# Fitting a helical minibinder to a Paenibacillaceae helix-turn-helix protein

This site asks a binder to cover a strip of aromatic and aliphatic side chains while also accommodating the charges around it, most of them acidic. The target is a helix-turn-helix conjugative transposon-like domain-containing protein from Paenibacillaceae, and the binder has 89 residues. Every structure and every conclusion about binding here comes from computation rather than measurement.

Target sequence: MEAQNDPRVVPDDEFLTLLHRAKQNDPEAVLQLIELYKGDILRVSKYIHSPAEDAVSDIILEFLELIKEQEDQDK

Starting binder: QDAARRILALLEALEELLEEAAESGAGDPAAEARLERRLQMLEQMTENSPIPRAERIRIKILIRIVALVVIRIRRRRRRRRRRRRRRAQ

A model of the two together, with the target as the first chain:
């Protein structure tokens, strides 16, 4: 059940295409990337001593910032 | 064994230290500093290792997700320090 929630099972070219779409602010691509990391996001949120909703929000914001920082993509 | 598997194994081991730091409750600056150094080391290994581009990005994102606990611990310590300064006035 976690195969769709694991970025490592997505083929490399599919993952890079998804990342490119997310950088163009495609909301479907952003949500799909978040879904791929959902298990890791939930796991880490347990260690943040605040309501889970707030912890997940913080992680999503950092995730979006990281997407914008990627320099080794093809452009 | 490739470089990506090695980095992921080290990150998994780091998560055990993360759990210990989070459970302390008070925030131990020495433990926080150790976590930050190890996370920085993993980032440098990810950038410098012969890893396919997609896999490198997958790992960089995962490292950042784990690093958020350290960021939250630092914010709690800053707020406690500010409260002490205000009371000293």
């Amino acid at each position: 059940m976690e195969a769709q929630n694991d970025p490592r099972v997505v083929p490399d070219d599919e993952f890079l295409t998804l990342l490119h779409r997310a950088k163009q602010n495609d909301p479907e691509a952003v949500l799909q990337l978040i879904e791929l990391y959902k298990g890791d996001i939930l796991r880490v949120s347990k260690y943040i001593h605040s309501p889970a909703e707030d912890a997940v929000s913080d992680i999503i914001l950092e995730f979006l910032e990281l997407i914008k920082e990627q320099e080794d993509q093809d452009k | 064994q490739d470089a990506a598997r090695r980095i992921l194994a080290l990150l998994e081991a780091l998560e055990e230290l993360l759990e210990e730091a989070a459970e302390s409750g008070a925030g131990d600056p020495a433990a926080e500093a150790r976590l930050e150094r190890r996370l920085q080391m993993l980032e440098q290994m990810t950038e410098n290792s012969p890893i396919p581009r997609a896999e490198r990005i997958r790992i960089k994102i995962l490292i950042r997700i784990v690093a958020l606990v350290v960021i939250r611990i630092r914010r709690r310590r800053r707020r406690r320090r500010r409260r002490r300064r205000r009371r000293a006035q």

At the outset, binder helix 3 lies along the strip, with Arg58 near one end and Arg72 near the other, both in salt bridges. Binder helix 1 rests against target Arg43 and Tyr47. Replacements are always in the binder, and each mutant is compared with the parent sequence, meaning the best design up to that point.

## The ends of helix 3

The P52S/R64G/R76H mutant is predicted to associate with the target more readily than the starting binder, and becomes the parent sequence. Binder Ser52 hydrogen-bonds to target Asp12, which proline only grazed, and binder His76 settles against target His49. These gains may offset the salt bridge to target Glu69 that disappears with binder Arg64.

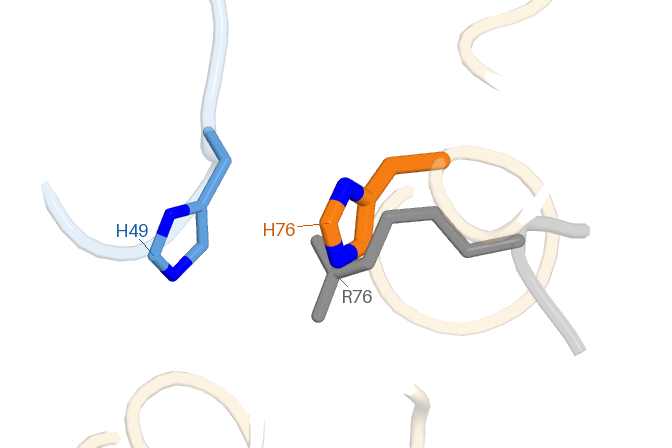
R76H beside target His49, with the old side chain gray, the new one orange and target residues blue, as in all the close-ups. Only one of the repeated predictions is pictured each time, with dashes for its possible hydrogen bonds; a bond that most other predictions lack is treated as absent in the text.

The S52H/R53Y/R58Y change hurts predicted binding. Binder Arg58 had bridged to target Asp12 and hydrogen-bonded to the backbone of target Pro7 and Val10. Tyrosine turns to target Tyr37 and Asp40 instead, the bond from binder Ser52 is lost, and the binder shifts position. Dismantling this polar network is the likely cost.

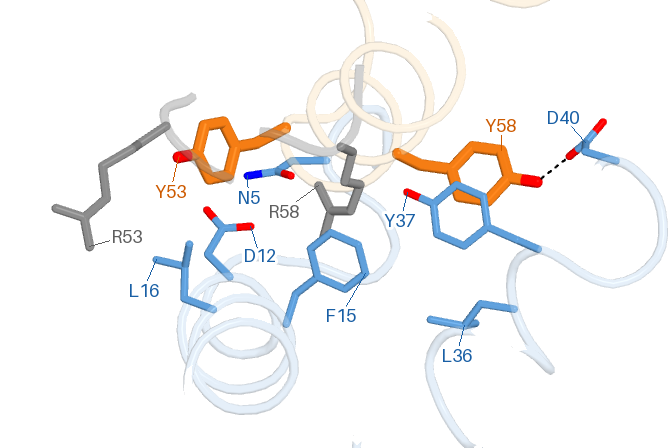
R58Y and R53Y, with target residues including Asp12, Phe15, Tyr37 and Asp40.

## The hydrophobic middle

For A4V/I61L, the computed verdict is neutral, so the parent sequence stays. Binder Leu61 keeps isoleucine's contacts with target Tyr37, Phe63 and Gln70 and adds Leu66 and Ile67, suggesting that either isomer suits this pocket. Binder Val4 has no lasting contact.

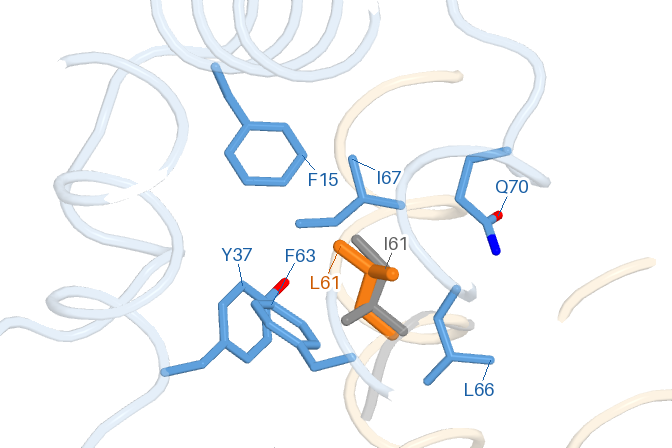
I61L among target Tyr37, Phe63, Leu66, Ile67 and Gln70.

The E15Q/L18F/I61P mutant is expected to associate less readily than the parent sequence. Binder Gln15 cannot keep glutamate's salt bridges to target Arg43 and Lys46, and binder Phe18 loses target Val44. Proline at binder position 61 gives up target Tyr37 and Gln70 and probably strains helix 3.

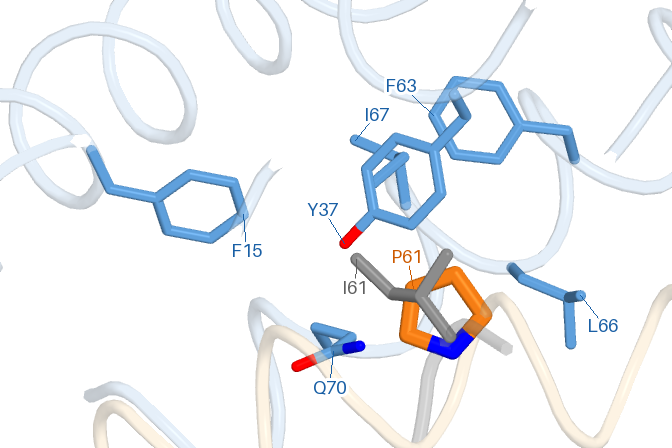
I61P with target Tyr37, Phe63, Ile67 and Gln70.

The A4Y/L62A change is neutral for modelled binding and is not retained. Binder Tyr4 reaches target Arg8, while binder Ala62 largely withdraws from target Tyr37 and Asp40. Binder Ile65 picks up target Asp40 and Val44, perhaps compensating.

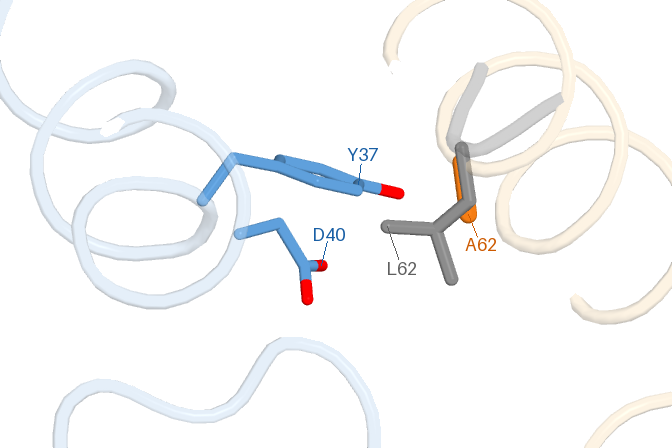
L62A beside target Tyr37 and Asp40.

With L8K/I57L/R75F, the predicted verdict is again neutral, and the parent sequence stands. Binder Leu57 still touches target Leu19 but exchanges Phe15 and Gln70 for Asp72. Binder positions 8 and 75 have no stable contact before or after.

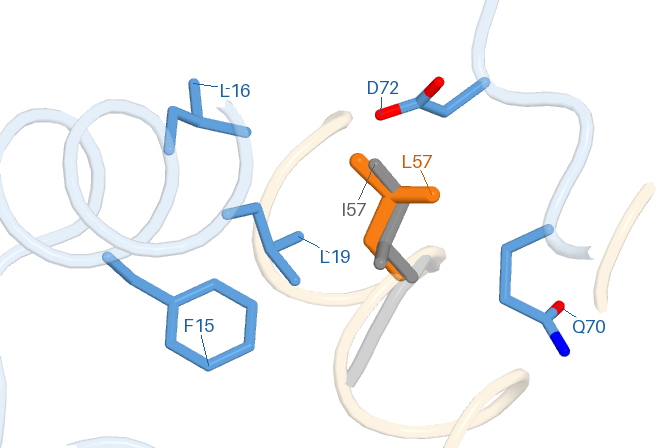
I57L near target Phe15, Leu19, Gln70 and Asp72.

## The acidic flank and the periphery

The I61L/L68R mutant is predicted to associate more readily and becomes the parent sequence. Binder Leu68 merely lay against target Glu62. Arginine keeps that contact, reaches target Leu66 and forms salt bridges with target Glu62 and Glu69. Since I61L was part of a neutral mutant earlier, this long, positive side chain is the likelier source of the gain.

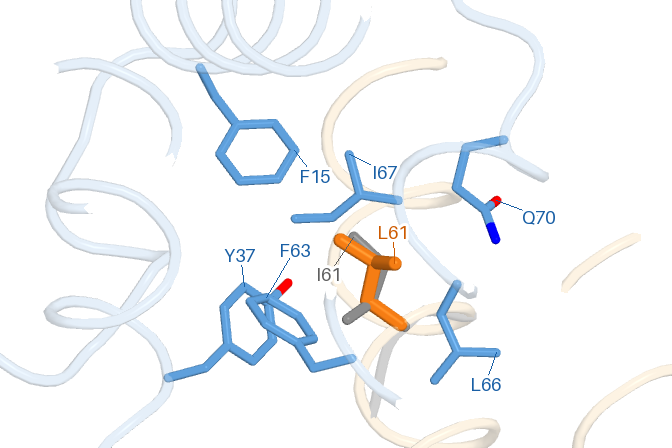
I61L within the pocket of target Tyr37, Phe63, Leu66 and Ile67.

The R53I/R68P change hurts computed binding. Binder Ile53 cannot make arginine's hydrogen bond to the backbone of target Glu71. Binder Pro68 forfeits both salt bridges and, lacking a backbone amide hydrogen, probably disturbs the helix as well.

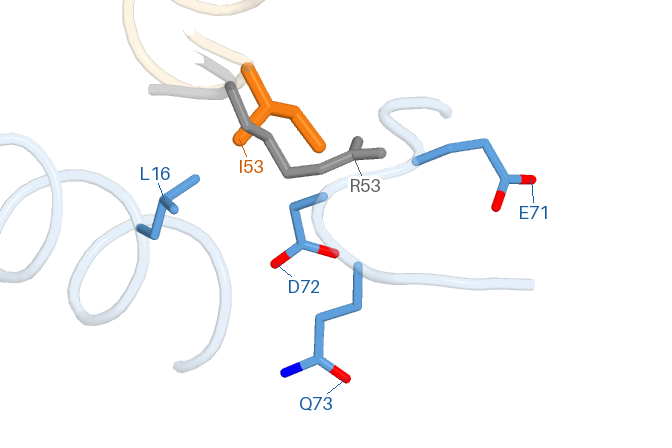
R53I near target Leu16, Glu71, Asp72 and Gln73.

For L8E/E43Q/R72K, the predicted verdict is favorable, and all three replacements carry forward. Binder Arg72 had bridged to target Asp58 and Glu62, whereas lysine bridges to Glu62 alone. Binder Glu8 leaves target Arg8, which binder Ile7 now touches, and binder Gln43 has no steady partner. These contacts do not clearly explain the gain.

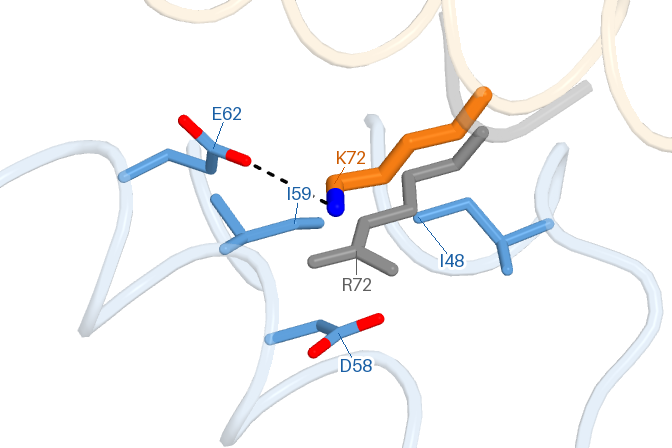
R72K with target Ile48, Asp58, Ile59 and Glu62.

The L11V/A22S mutant is expected to associate more readily and takes over as the parent sequence. Binder position 11 goes from brushing target Asp40 to brushing Arg43, and binder position 22 stays at the edge of target Tyr47. Such faint contacts offer no evident reason.

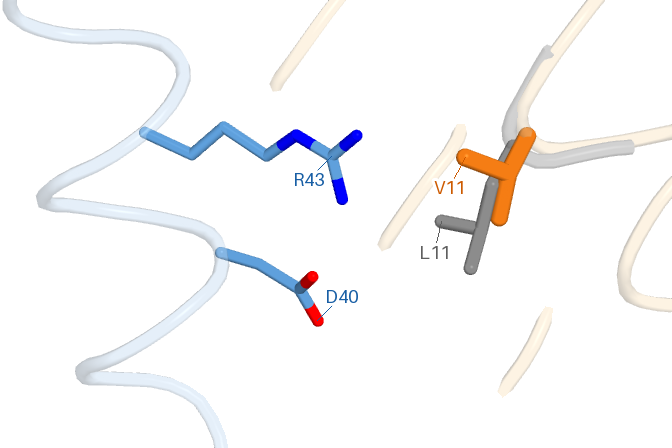
L11V near target Asp40 and Arg43.

## Helix 3 along the strip

The E19Q/R58K/G64F change greatly hurts predicted binding. Binder Gln19 stays on target Tyr47, and binder Lys58 keeps arginine's polar contacts, though not its packing on target Arg8. Binder Phe64 presses against target Glu62 and Leu66, while binder Arg68 loses Leu66. Crowding at position 64 is plausible, but the lysine may also contribute.

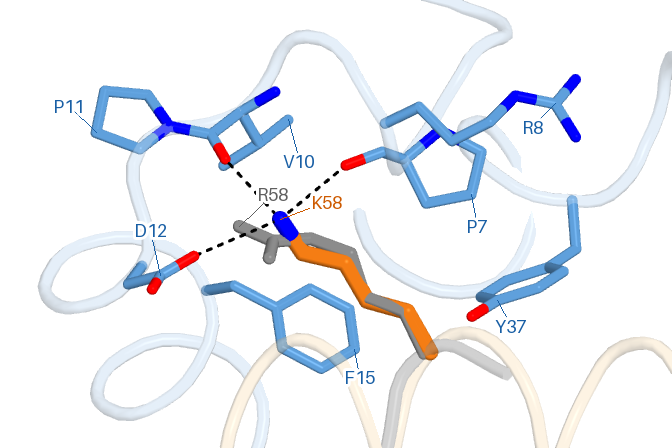
R58K with target Pro7, Arg8, Val10, Asp12, Phe15 and Tyr37.

For E55K/L61E, the modelled verdict is strongly unfavorable. Binder position 55 trades a salt bridge with target Arg8 for one with Asp12. Binder Glu61 hydrogen-bonds to target Tyr37 but abandons Phe63, Leu66, Ile67 and Gln70. A carboxylate is costly to strip of water, so it probably suits this oily pocket poorly.

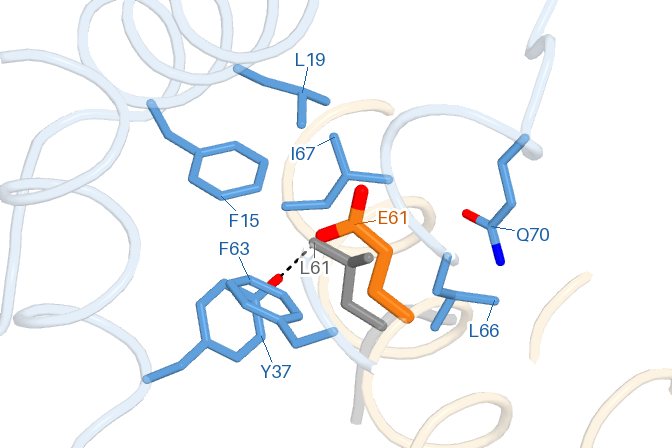
L61E with target Tyr37, Phe63, Leu66, Ile67 and Gln70.

The R53F/L61Q/V69A mutant is predicted to associate far less readily than the parent sequence. Binder Gln61 retains only target Tyr37 and Phe63. Binder Ala69 keeps target Val44 but falls short of Ile48 and Ile59, and binder Phe53 loses a hydrogen bond to the backbone of target Asp72. Thinner hydrophobic packing at two positions is a likely cause.

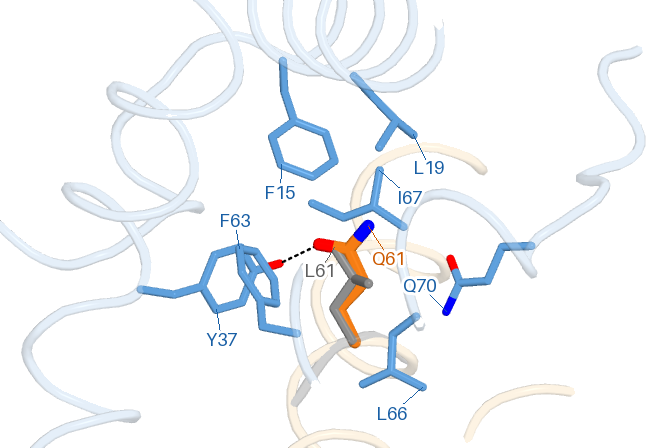
L61Q among target Tyr37, Phe63, Leu66 and Ile67.

## Helix 1 and the charged borders

The E15R/R68E/K72R change sharply hurts expected binding. Binder Arg15 finds target Asp40 but sits near the like charge of Arg43, formerly its position's salt-bridge partner. Binder Glu68 faces target Glu62, replacing attraction with repulsion, and binder Arg72 bridges to target Asp58 instead of Glu62. The two charge reversals probably account for much of the loss.

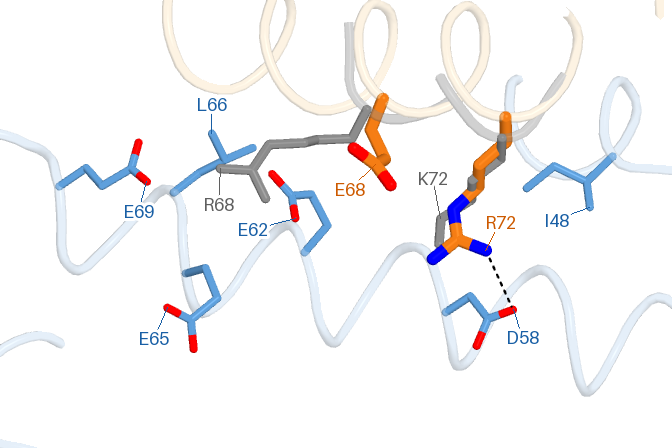
R68E and K72R near target Asp58, Glu62, Glu65 and Glu69.

With E15V/L18I, the computed verdict is unfavorable. Binder Val15 contacts target Arg43 and Val44 but offers no countercharge, and binder Ile18 keeps target Tyr47 while losing Val44. Every mutant that removes binder Glu15 also carries other replacements, so the value of its salt bridge remains an inference.

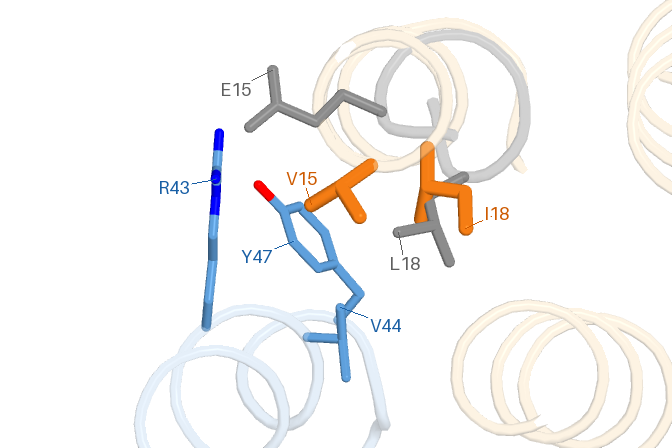
L18I and E15V against target Arg43, Val44 and Tyr47.

The I7F/G64K/K72R mutant is predicted to associate less readily, despite several new contacts. Binder Phe7 adds target Pro7, binder Lys64 hydrogen-bonds to target Gln70, and binder Arg72 bridges to target Asp58 and Glu62. However, binder Leu61 loses target Phe63 and Ile67, so bulk at position 64 may be prying it from its pocket.

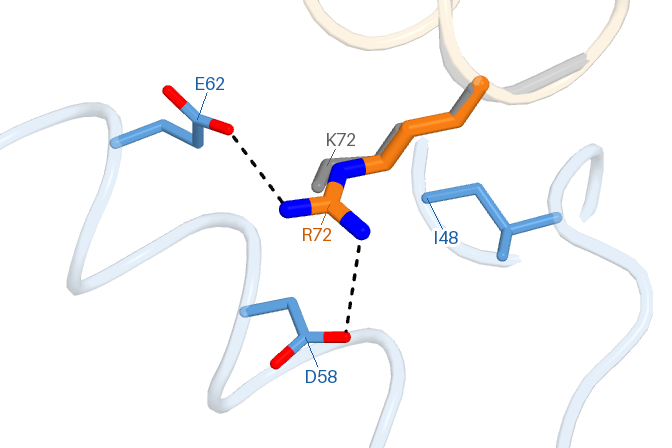
K72R with target Ile48, Asp58 and Glu62.

## The core and the outer surface

The V11E/L61Q/V69F change badly hurts modelled binding. Binder Glu11 gains a salt bridge with target Arg8, but binder Gln61 is left with only target Tyr37. Binder Phe69 meets the same partners as valine, yet binder Ile73 and His76 leave target Tyr47 and His49. The ring may be too large, compounding the pocket's lost packing.

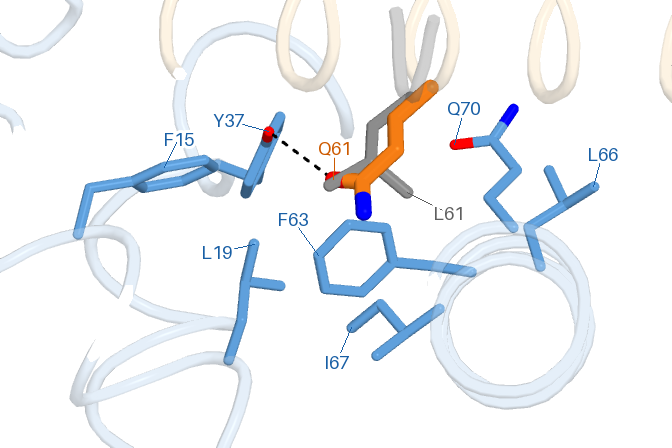
L61Q with target Phe15, Tyr37, Phe63 and Ile67.

For L62A/I73P, the predicted verdict is strongly unfavorable. Binder Ala62 only skims target Tyr37 and Asp40, binder Pro73 loses target Tyr47, and binder Arg68 drops its salt bridge to target Glu62. Because L62A was tolerated alongside A4Y, a proline distorting helix 3 is the stronger suspect.

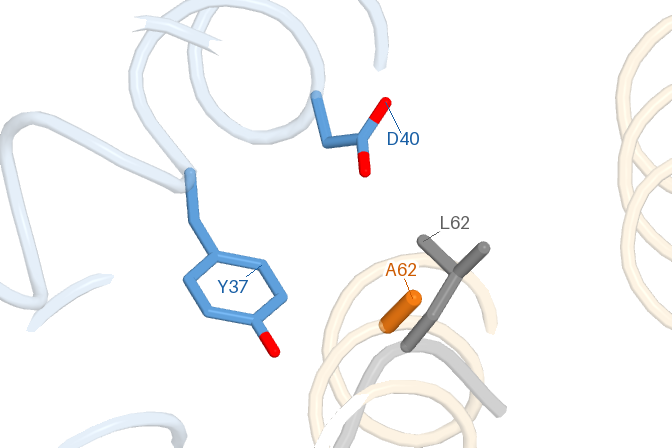
L62A next to target Tyr37 and Asp40.

The G25P/E36L mutant is expected to associate more readily and becomes the parent sequence. Neither position has a steady target contact before or after, so the interface supplies no explanation. Proline might stiffen the binder's loop, and leucine might stabilize its helix 2.

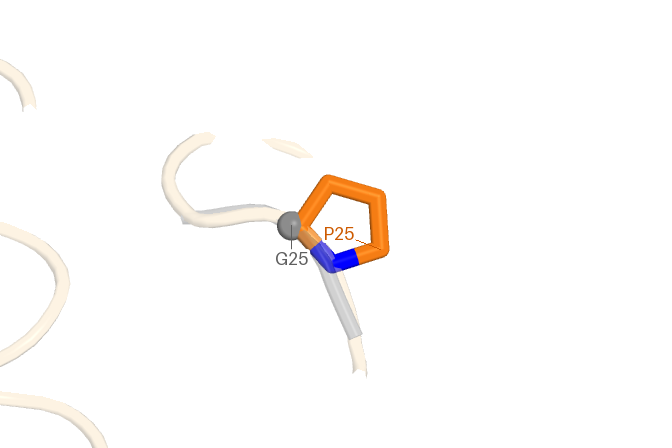
G25P in the binder, with no target residue close enough to be drawn.

## What the site asks of a binder

The best design overall carries L8E/L11V/A22S/G25P/E36L/E43Q/P52S/I61L/R64G/L68R/R72K/R76H. It is predicted to bind far better than the starting binder, with a confidently modelled interface.

Final binder: QDAARRIEALVEALEELLEEASESPAGDPAAEARLLRRLQMLQQMTENSPISRAERIRIKLLIGIVARVVIKIRRHRRRRRRRRRRRAQ

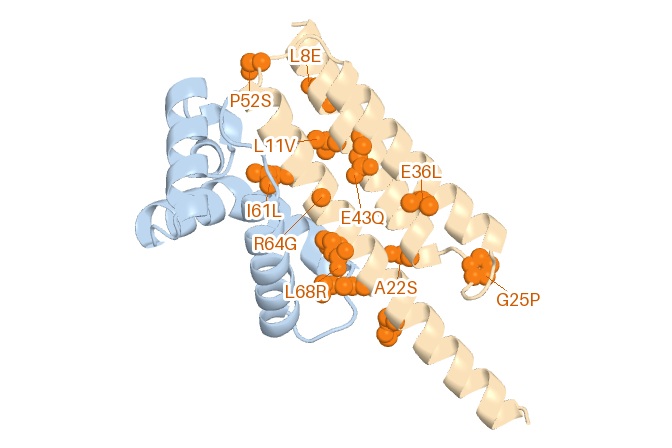
The whole final complex, with the target pale blue, the binder pale orange and side chains that differ from the start as orange spheres.

The predictions favor an unbroken helix 3 with an aliphatic face, although the grouped replacements leave each position's share uncertain. Binder position 61 wants leucine or isoleucine for the pocket around target Tyr37 and Phe63. Binder Val69 fits target Val44, Ile48 and Ile59, with binder Ile57 and Ile65 filling out the strip. Binder Leu18 and Ile73 cover target Tyr47, and binder His76 meets target His49.

Around this core, the models favor matched polar groups: binder Arg58 and Ser52 for target Asp12, binder Arg68 and Lys72 for target Glu62, and binder Glu15 for target Arg43. Glycine appears to suit binder position 64, while positions 4 and 62 seem tolerant.

The predictions argue against proline within helix 3, polar side chains at binder position 61, bulk at 64, a much smaller or larger residue at 69, and charge reversal at 15 or 68. New peripheral contacts do not appear to repay lost packing in the central pocket.